# Antibody Fv design against UPF0235 protein GXZ75_10815

Target, bacterial UPF0235 protein GXZ75_10815: MSVINISEKDGKVTFKVKVQPRASKNELAGILGDEVKIRITAPPVDGEANKGVIRFFADLFQVPKAAVTIVSGLSSRSKTVEISGVNTSEVLKVLKK

Starting Fv, with heavy and light chains each numbered sequentially: VH: QITLKESGPTLVKPTQTLTLTCSFSGFSLSTDGVGVGWIRQPPGKALEWLALITFQDIKYHTTSLKTRLTISKDTSKNQVVLTMTNMDPVDTATYYCARVLSNDDTGNRRIDIWGQGTTVTVSS VL: ELVLTQPPSVSAAPGQKVTISCSGSSSLMGRTYLSWYQQLPGTAPKLLIYDNNQRPSGIPDRFSGSKSGTSATLGITGLQTGDEADYYCGTGGFLLEPGVFGGGTELTVL

Here is the predicted structure of the unmutated complex.
Amino acid sequence: MSVINISEKDGKVTFKVKVQPRASKNELAGILGDEVKIRITAPPVDGEANKGVIRFFADLFQVPKAAVTIVSGLSSRSKTVEISGVNTSEVLKVLKK
Amino acid sequence: QITLKESGPTLVKPTQTLTLTCSFSGFSLSTDGVGVGWIRQPPGKALEWLALITFQDIKYHTTSLKTRLTISKDTSKNQVVLTMTNMDPVDTATYYCARVLSNDDTGNRRIDIWGQGTTVTVSS
Amino acid sequence: ELVLTQPPSVSAAPGQKVTISCSGSSSLMGRTYLSWYQQLPGTAPKLLIYDNNQRPSGIPDRFSGSKSGTSATLGITGLQTGDEADYYCGTGGFLLEPGVFGGGTELTVL
């Protein structure tokens, strides 16, 4: 059983994400190591993949896009995502393992 | 012309399972930012959210009813199905299906088009 | 607990202005956007206001919405007898919940 790398500070939760761009649909794709794997339809060019990641998690958590930030890995398929106004328990319930 | 219509039994007995179908036209549940939700209203009482299913097949259920509710979609038939187990007289209500839209800028959702509703009575 | 509170009833004369309040916890109100729905007698609800203050196409500008702190307000000016209805505030979804409705407010036009 993989354990997601997740932490909480100052009302913000961060976790690691592995991104597969140019997919046929947006979806959660399980856990890969300590990262949440997602597939997104956006191409892997310039800010498009990052916009796709932000929108995906905003939709999934039903929070404003402004509450979702990529805090590291802007040019990498391995990113750290931060969500404001949530706690770790809430995030884990949404990610479903 | 966007329409949603609820169909299913109007009378069920206590402990039975209710299955309602939302048949819609004028939009597709494959469209980005679109979802279909179920809301009920007991006679003379407030609106109550039940469940939501999105174009990505992401599902949400009101926590107090989660173990009794199942929501699914058939995008090719333009249908969404709600199943509610172990019906009780307190579940007597008008049940609505509705189109739910996401705001592209904020990500926030709202109900923009409602079905006419179907009244379900739970009685022996 | 996710609760939105509305007064059970309000009334005003034709041509006047009325406001309907909707309040909730700072946690709920700080994490969500508010919509307002009108339910005329014997009919399904209709969207009046979304994202706190936005009117969908076809809703006259005498309907307005605002949100500040833990409170949201629906304003209706130039009241008409056809405005007599139940009014609900509601959130969009949040995390695992599809959304929340207030208890509704019955508007009587006298």
């Amino acid at each position: 059983m993989s354990v997601i790398n997740i932490s909480e500070k100052d009302g913000k939760v961060t976790f690691k994400v592995k991104v597969q761009p140019r997919a046929s649909k947006n979806e959660l794709a399980g856990i890969l190591g300590d990262e949440v794997k997602i597939r997104i339809t956006a191409p892997p060019v310039d800010g498009e993949a990052n916009k796709g990641v932000i929108r995906f998690f905003a939709d999934l958590f039903q929070v404003p896009k402004a509450a979702v930030t990529i805090v590291s890995g802007l040019s990498s398929r391995s990113k750290t995502v931060e969500i404001s106004g949530v706690n770790t328990s809430e995030v884990l319930k949404v990610l479903k393992k | 012309q966007i329409t949603l219509k609820e169909s299913g039994p109007t009378l069920v007995k206590p402990t039975q399972t209710l299955t309602l179908t939302c048949s819609f036209s004028g939009f597709s549940l494959s469209t980005d930012g679109v979802g279909v939700g179920w809301i009920r209203q007991p006679p003379g009482k407030a609106l109550e959210w039940l469940a939501l299913i999105t174009f990505q097949d992401i599902k949400y259920h009101t926590t107090s009813l989660k173990t009794r509710l199942t929501i699914s979609k058939d995008t090719s038939k333009n249908q969404v199905v709600l199943t509610m187990t172990n019906m009780d007289p307190v579940d007597t209500a008008t049940y609505y299906c509705a189109r739910v839209l996401s705001n592209d800028d904020t990500g926030n959702r709202r109900i923009d088009i409602w079905g006419q509703g179907t009244t379900v009575t739970v009685s022996s | 607990e996710l609760v939105l509170t509305q007064p059970p009833s309000v009334s005003a004369a034709p041509g006047q202005k009325v406001t309907i309040s909707c309040s909730g916890s700072s946690s709920l109100m700080g994490r969500t956007y508010l919509s307002w729905y009108q339910q005329l007698p014997g009919t399904a609800p209709k969207l009046l206001i979304y994202d706190n203050n936005q009117r969908p196409s076809g809703i006259p500008d005498r309907f307005s919405g605002s949100k500040s702190g833990t409170s949201a307000t629906l304003g209706i000016t130039g009241l008409q007898t056809g405005d007599e209805a139940d009014y609900y505030c509601g959130t969009g979804g949040f995390l695992l919940e599809p959304g929340v409705f207030g208890g509704g407010t019955e508007l009587t036009v006298l």

Every structure and outcome here was computed, with no affinity measurements behind them.

1. Relative to the starting Fv, heavy Y60R gave a better predicted binder. The tyrosine, in CDR-H2, had hydrogen-bonded to the backbone of target Asp59 and Leu60 and rested against Gln62, whereas arginine kept only the Leu60 bond. Heavy Thr54 gained a hydrogen bond and packing with target Asp59, and heavy Asp32 moved its salt bridge from target Arg55 to Lys65. This rearrangement apparently outweighed losing heavy Asp104's salt bridge to target Arg55 and light Leu95's backbone bond to target Phe61. The mutant became the working design.

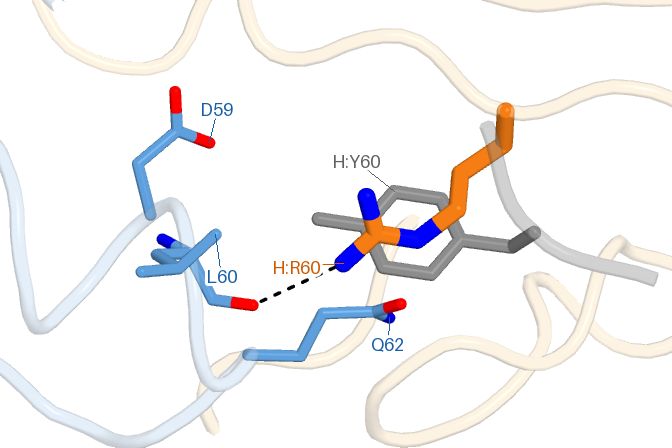
Heavy Y60R beside target Asp59, Leu60 and Gln62, with the old side chain gray, the new one orange and target residues blue. The close-ups each come from a single predicted structure, whose polar contacts are dashed; the text follows the consensus of the predictions, so the two can differ.

2. Put simply, light F94S made the Fv stick far less tightly in the prediction, and it was dropped. Phe94, in CDR-L3, had only grazed target Gln62, and the mutant could not be placed reliably. So slight a contact hardly explains the loss, though the ring may have supported the loop's shape.

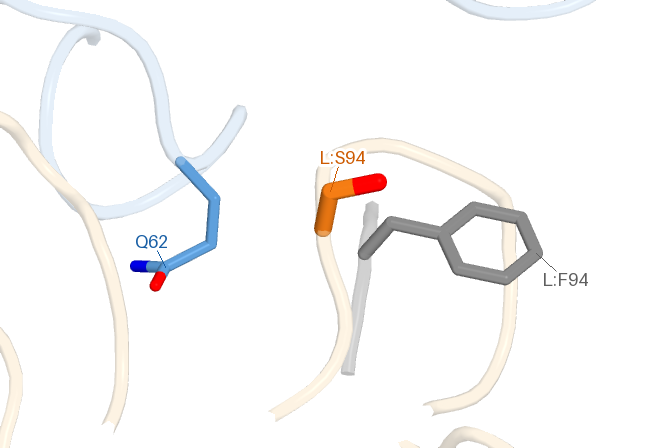
Light F94S near target Gln62.

3. Light G93N amounted to a large downgrade in predicted binding. This CDR-L3 glycine had hydrogen-bonded to target Gln62 through its backbone, and no dependable complex emerged with asparagine. Glycine stayed, probably because that close approach needed its small size or flexibility.

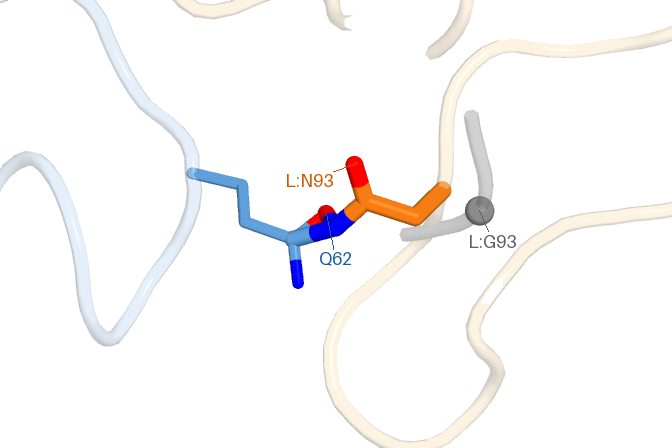
Light G93N with target Gln62.

4. Against the working design, heavy R60P/R109S was a much poorer predicted binder and was discarded. Arg60 had bonded to the backbone of target Leu60. Arg109, in CDR-H3, had held target Asp59 by a salt bridge and a backbone hydrogen bond while also engaging Gln62. The mutant had no convincing binding mode. Proline, which cannot donate a hydrogen bond and can distort a strand, was a plausible culprit, but neither swap was tested alone.

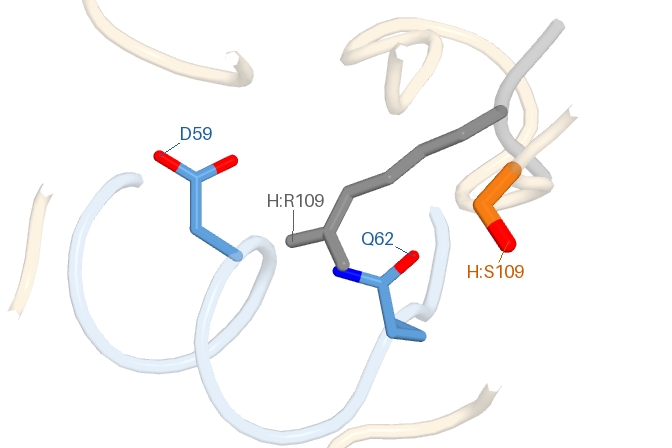
Heavy R109S with target Asp59 and Gln62.

5. With heavy G107H, the Fv was predicted to hold on much more weakly. The CDR-H3 glycine had skimmed target Gln62, Val63 and Pro64, but histidine lay against Ala58 and Asp59. Heavy Phe55 and Gln56 lost their own packing on that aspartate, and Gln56 lost its hydrogen bond to target Asn26. The added ring seemed to displace CDR-H2, and glycine was retained.

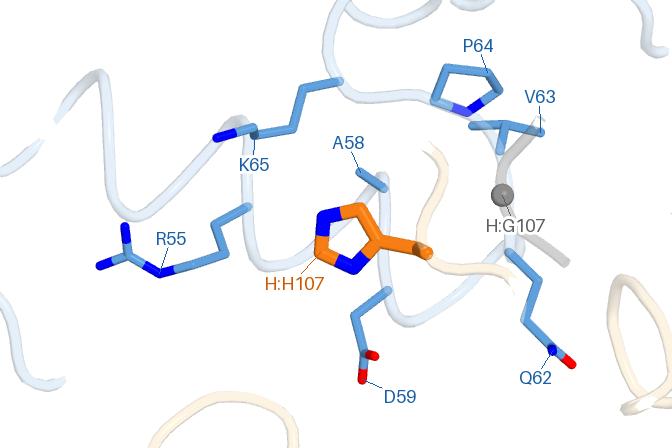
Heavy G107H among target Ala58, Asp59, Gln62, Val63 and Pro64.

6. Heavy Q56S/R109N was a predicted upgrade, and both swaps entered the working design. Gln56 had bonded to target Asn26 and spread across Arg55, Phe56 and Asp59; the smaller serine hydrogen-bonded to Asp59 and sat against it. Heavy Asn109 gave up arginine's hold on that aspartate and merely brushed target Gln62. Meanwhile, heavy Asp57 gained packing on target Lys25 and a bond to Asn26, light Leu95 settled against target Phe61, and heavy Lys66 no longer lay near the like-charged target Lys97. Better seating of CDR-H2 was a reasonable reading, although neither swap could be credited separately.

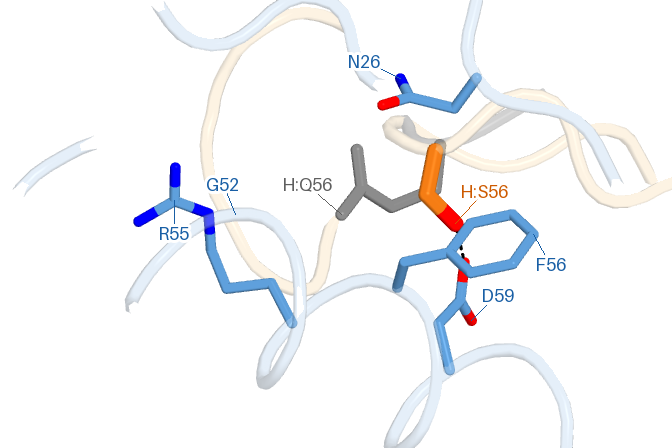
Heavy Q56S facing target Asn26, Arg55, Phe56 and Asp59.

7. Compared with that design, heavy T106M made a far poorer binder in the model and was set aside. Thr106, in CDR-H3, had lightly touched target Gln62, Val63 and Pro64. Methionine yielded no trustworthy pose to explain the result, but the loop may have needed a short, polar side chain there.

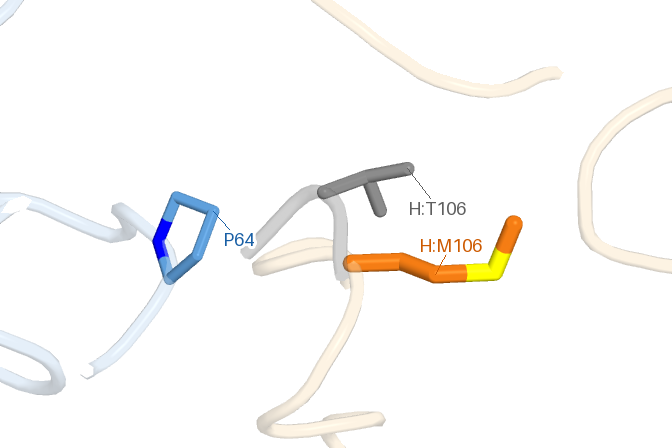
Heavy T106M near target Pro64.

8. Heavy D57Y loosened the predicted grip and was not kept. The CDR-H2 aspartate had nestled against target Lys25 and Asn26, hydrogen-bonding to the latter's backbone and side chain. Tyrosine preserved only the Lys25 packing, suggesting that a ring could not replace a compact hydrogen-bond acceptor.

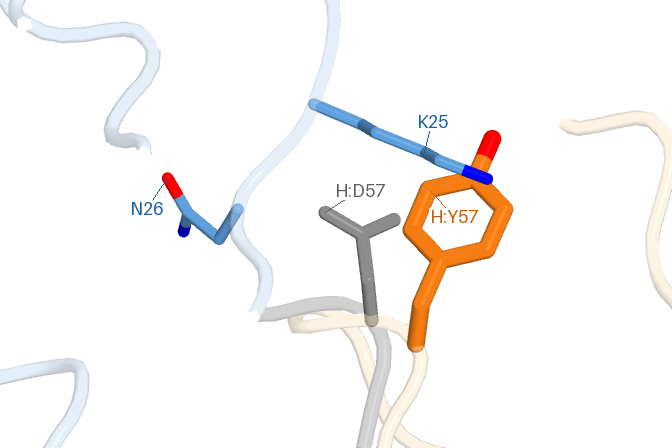
Heavy D57Y beside target Lys25 and Asn26.

9. Heavy S56F came out as a steep downgrade in computed binding, so serine remained. Phenylalanine covered target Asn26, Arg55, Phe56 and Asp59 but lacked serine's hydrogen bond to Asp59. Heavy Phe55 lost its packing on target Arg55 and Asp59, heavy Asp57 came off target Lys25, and heavy Lys66 again approached target Lys97. Links gained from heavy Asp32 to target Arg55 and heavy Arg60 to target Gln62 did not compensate. The ring probably crowded out its neighbors.

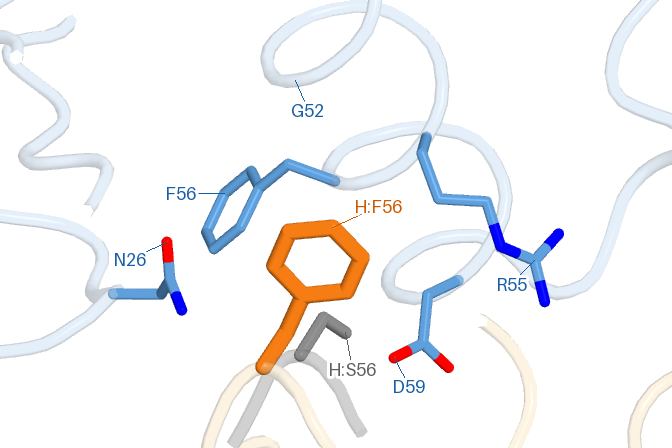
Heavy S56F with target Asn26, Arg55, Phe56 and Asp59.

10. Relative to the working design, heavy D57Q was predicted to bind much worse and was rejected. Like tyrosine, glutamine retained packing on target Lys25 but lost Asn26, and a salt bridge gained between heavy Asp32 and target Arg55 did not rescue it. Polarity alone seemed insufficient without aspartate's length or charge.

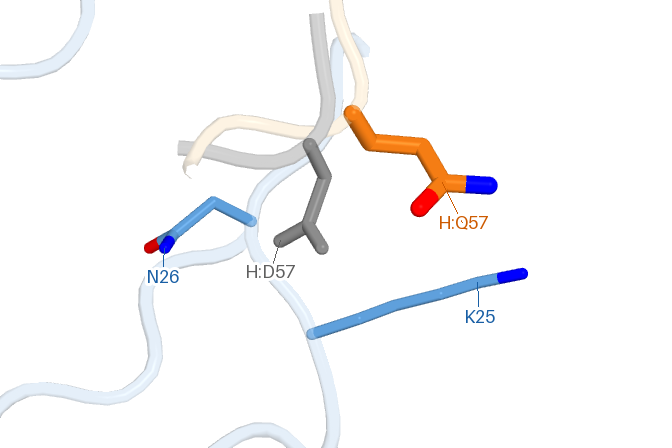
Heavy D57Q beside target Lys25 and Asn26.

11. In short, heavy I58D/D104N left the modelled Fv sticking far less well, and neither swap was kept. Ile58, in CDR-H2, had lain against target Phe56, Asp59 and Leu60, while heavy Asp104 in CDR-H3 only skirted target Pro64 and Lys65. No reliable complex resulted. A carboxylate facing hydrophobic residues and another acid was the likelier problem, though the swaps were not separated.

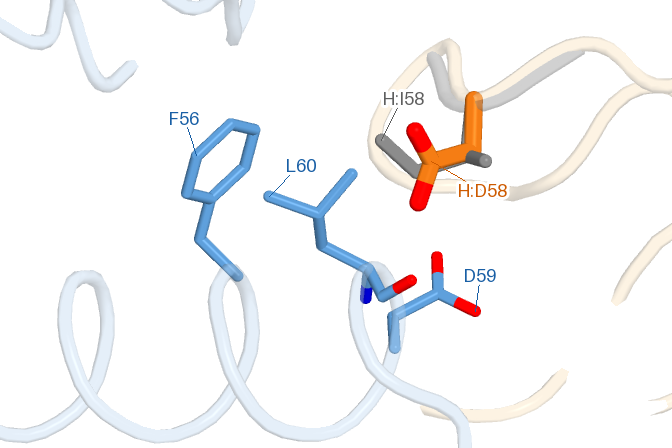
Heavy I58D laid onto the earlier design's pose, with target Phe56, Asp59 and Leu60.

12. Light F94H/L96W was a major predicted downgrade and went no further. In CDR-L3, Phe94 had lightly contacted target Phe61, Gln62 and Glu90, and light Leu96 had leaned on target Val94 and Lys97. The mutant's placement was uncertain. Tryptophan may have been too bulky, or histidine too polar.

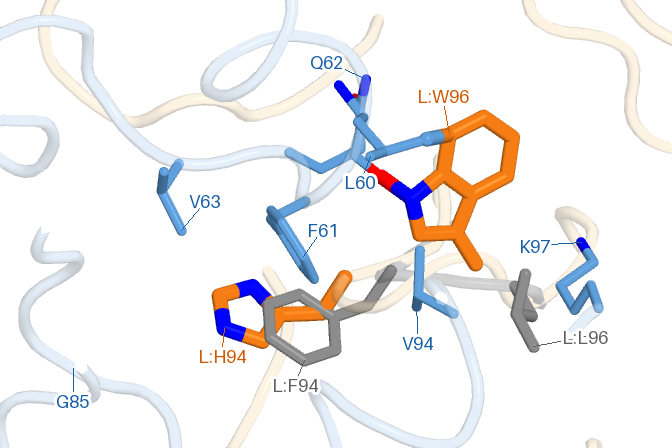
Light F94H/L96W near target Phe61, Gln62, Val94 and Lys97.

13. Light F94H alone gave a far poorer predicted binder than the working design, which kept phenylalanine. His94 made a backbone hydrogen bond to target Gln62 in place of glancing contacts, but light Arg31 lost its salt bridge to target Glu90. Together with the serine mutant, this suggested that a hydrophobic ring helped organize the light-chain loops. It also left the effect of Trp96 unresolved.

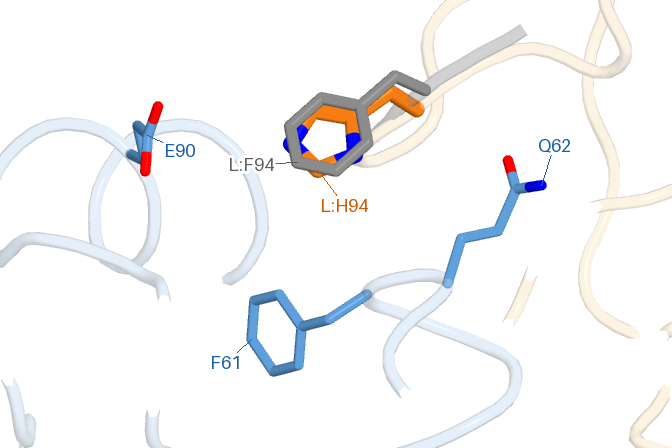
Light F94H with target Phe61, Gln62 and Glu90.

14. Light T32Q made the Fv stick more tightly in the prediction and was carried forward. Neither residue at this CDR-L1 position contacted the target consistently, so the effect was presumably indirect. Target Gln62 gained packing from light Phe94 and a hydrogen bond from heavy Arg60, and heavy Asp32 gained a salt bridge to target Arg55. In exchange, heavy Ile58 came off target Asp59 and light Leu96 off target Val94.

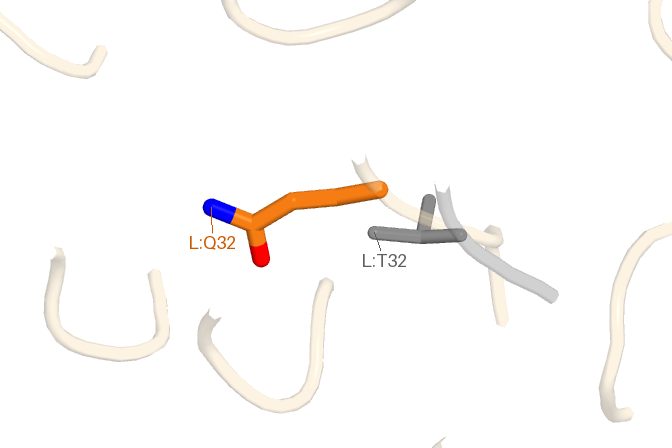
Light T32Q, with no target residue near enough to draw.

15. Heavy D105L/T106L counted as a downgrade in modelled binding and was dropped. Both CDR-H3 positions stayed peripheral: Leu105 still grazed target Pro64, while heavy Leu106 brushed target Gln62 but no longer Val63 or Pro64. Heavy Ile58 regained target Asp59, but light Phe94 lost its packing on target Gln62. The leucines seemed to add hydrophobic surface with little to bury it against.

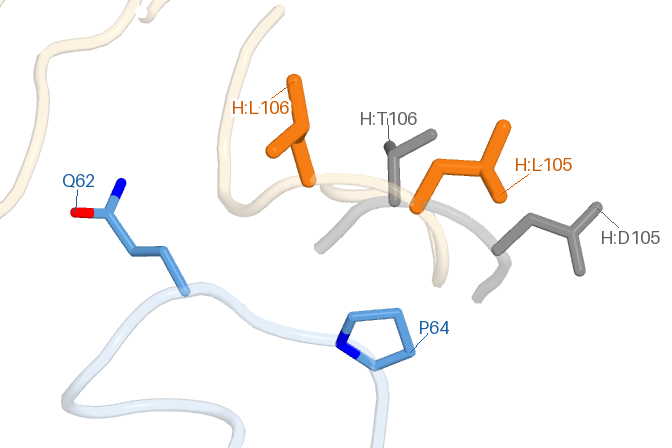
Heavy D105L/T106L near target Gln62 and Pro64.

16. Next to the working design, heavy D105E was a roughly equivalent predicted binder, and aspartate stayed. Either acid only just reached target Pro64, so an extra methylene with the same charge probably changed little.

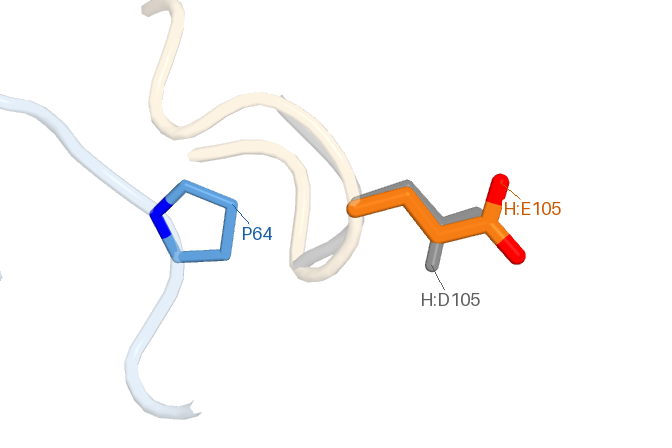
Heavy D105E near target Pro64.

The best design combined heavy Y60R/Q56S/R109N with light T32Q. It had a confidently modelled interface and was predicted to bind far better than the starting Fv.

Final sequence: VH: QITLKESGPTLVKPTQTLTLTCSFSGFSLSTDGVGVGWIRQPPGKALEWLALITFSDIKRHTTSLKTRLTISKDTSKNQVVLTMTNMDPVDTATYYCARVLSNDDTGNNRIDIWGQGTTVTVSS VL: ELVLTQPPSVSAAPGQKVTISCSGSSSLMGRQYLSWYQQLPGTAPKLLIYDNNQRPSGIPDRFSGSKSGTSATLGITGLQTGDEADYYCGTGGFLLEPGVFGGGTELTVL

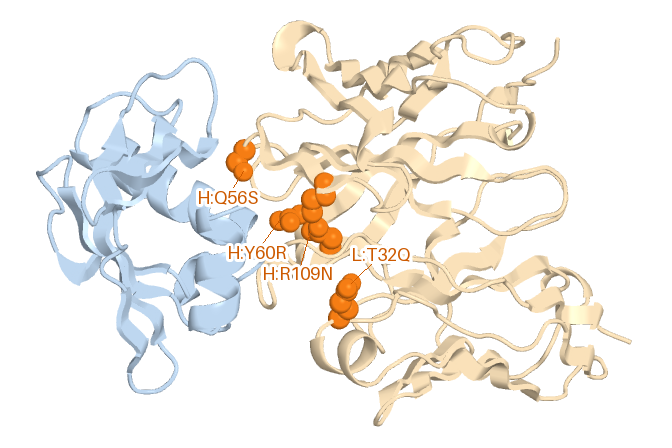
The whole final complex, with the target pale blue, the binder pale orange and side chains differing from the start as orange spheres.

On the heavy chain, the predictions favored short polar side chains in CDR-H2: Thr54 and Ser56 bonding to target Asp59, and heavy Asp57 bonding to target Asn26. Hydrophobic packing came from heavy Phe55 on target Arg55 and Asp59, and from heavy Ile58 on target Phe56 and Leu60. Heavy Arg60 supplied a long donor for target Gln62 and the Leu60 backbone, while heavy Asp32 supplied an acid for target Arg55 and Lys65.

On the light chain, they favored a basic Arg31 opposite target Glu90, with glutamine next to it at position 32. The backbones of light Gly93 and Leu95 held target Gln62, and the hydrophobic light Phe94, Leu95 and Leu96 covered target Phe61, Glu90, Lys93 and Val94.

The predictions argued against replacing light Gly93 or heavy Gly107, putting a ring at heavy 56, giving up heavy Asp57, making light 94 polar, or placing larger hydrophobic residues at heavy 106. Proline at heavy 60 and an acid at heavy 58 were also suspect, though each was seen only in a double mutant.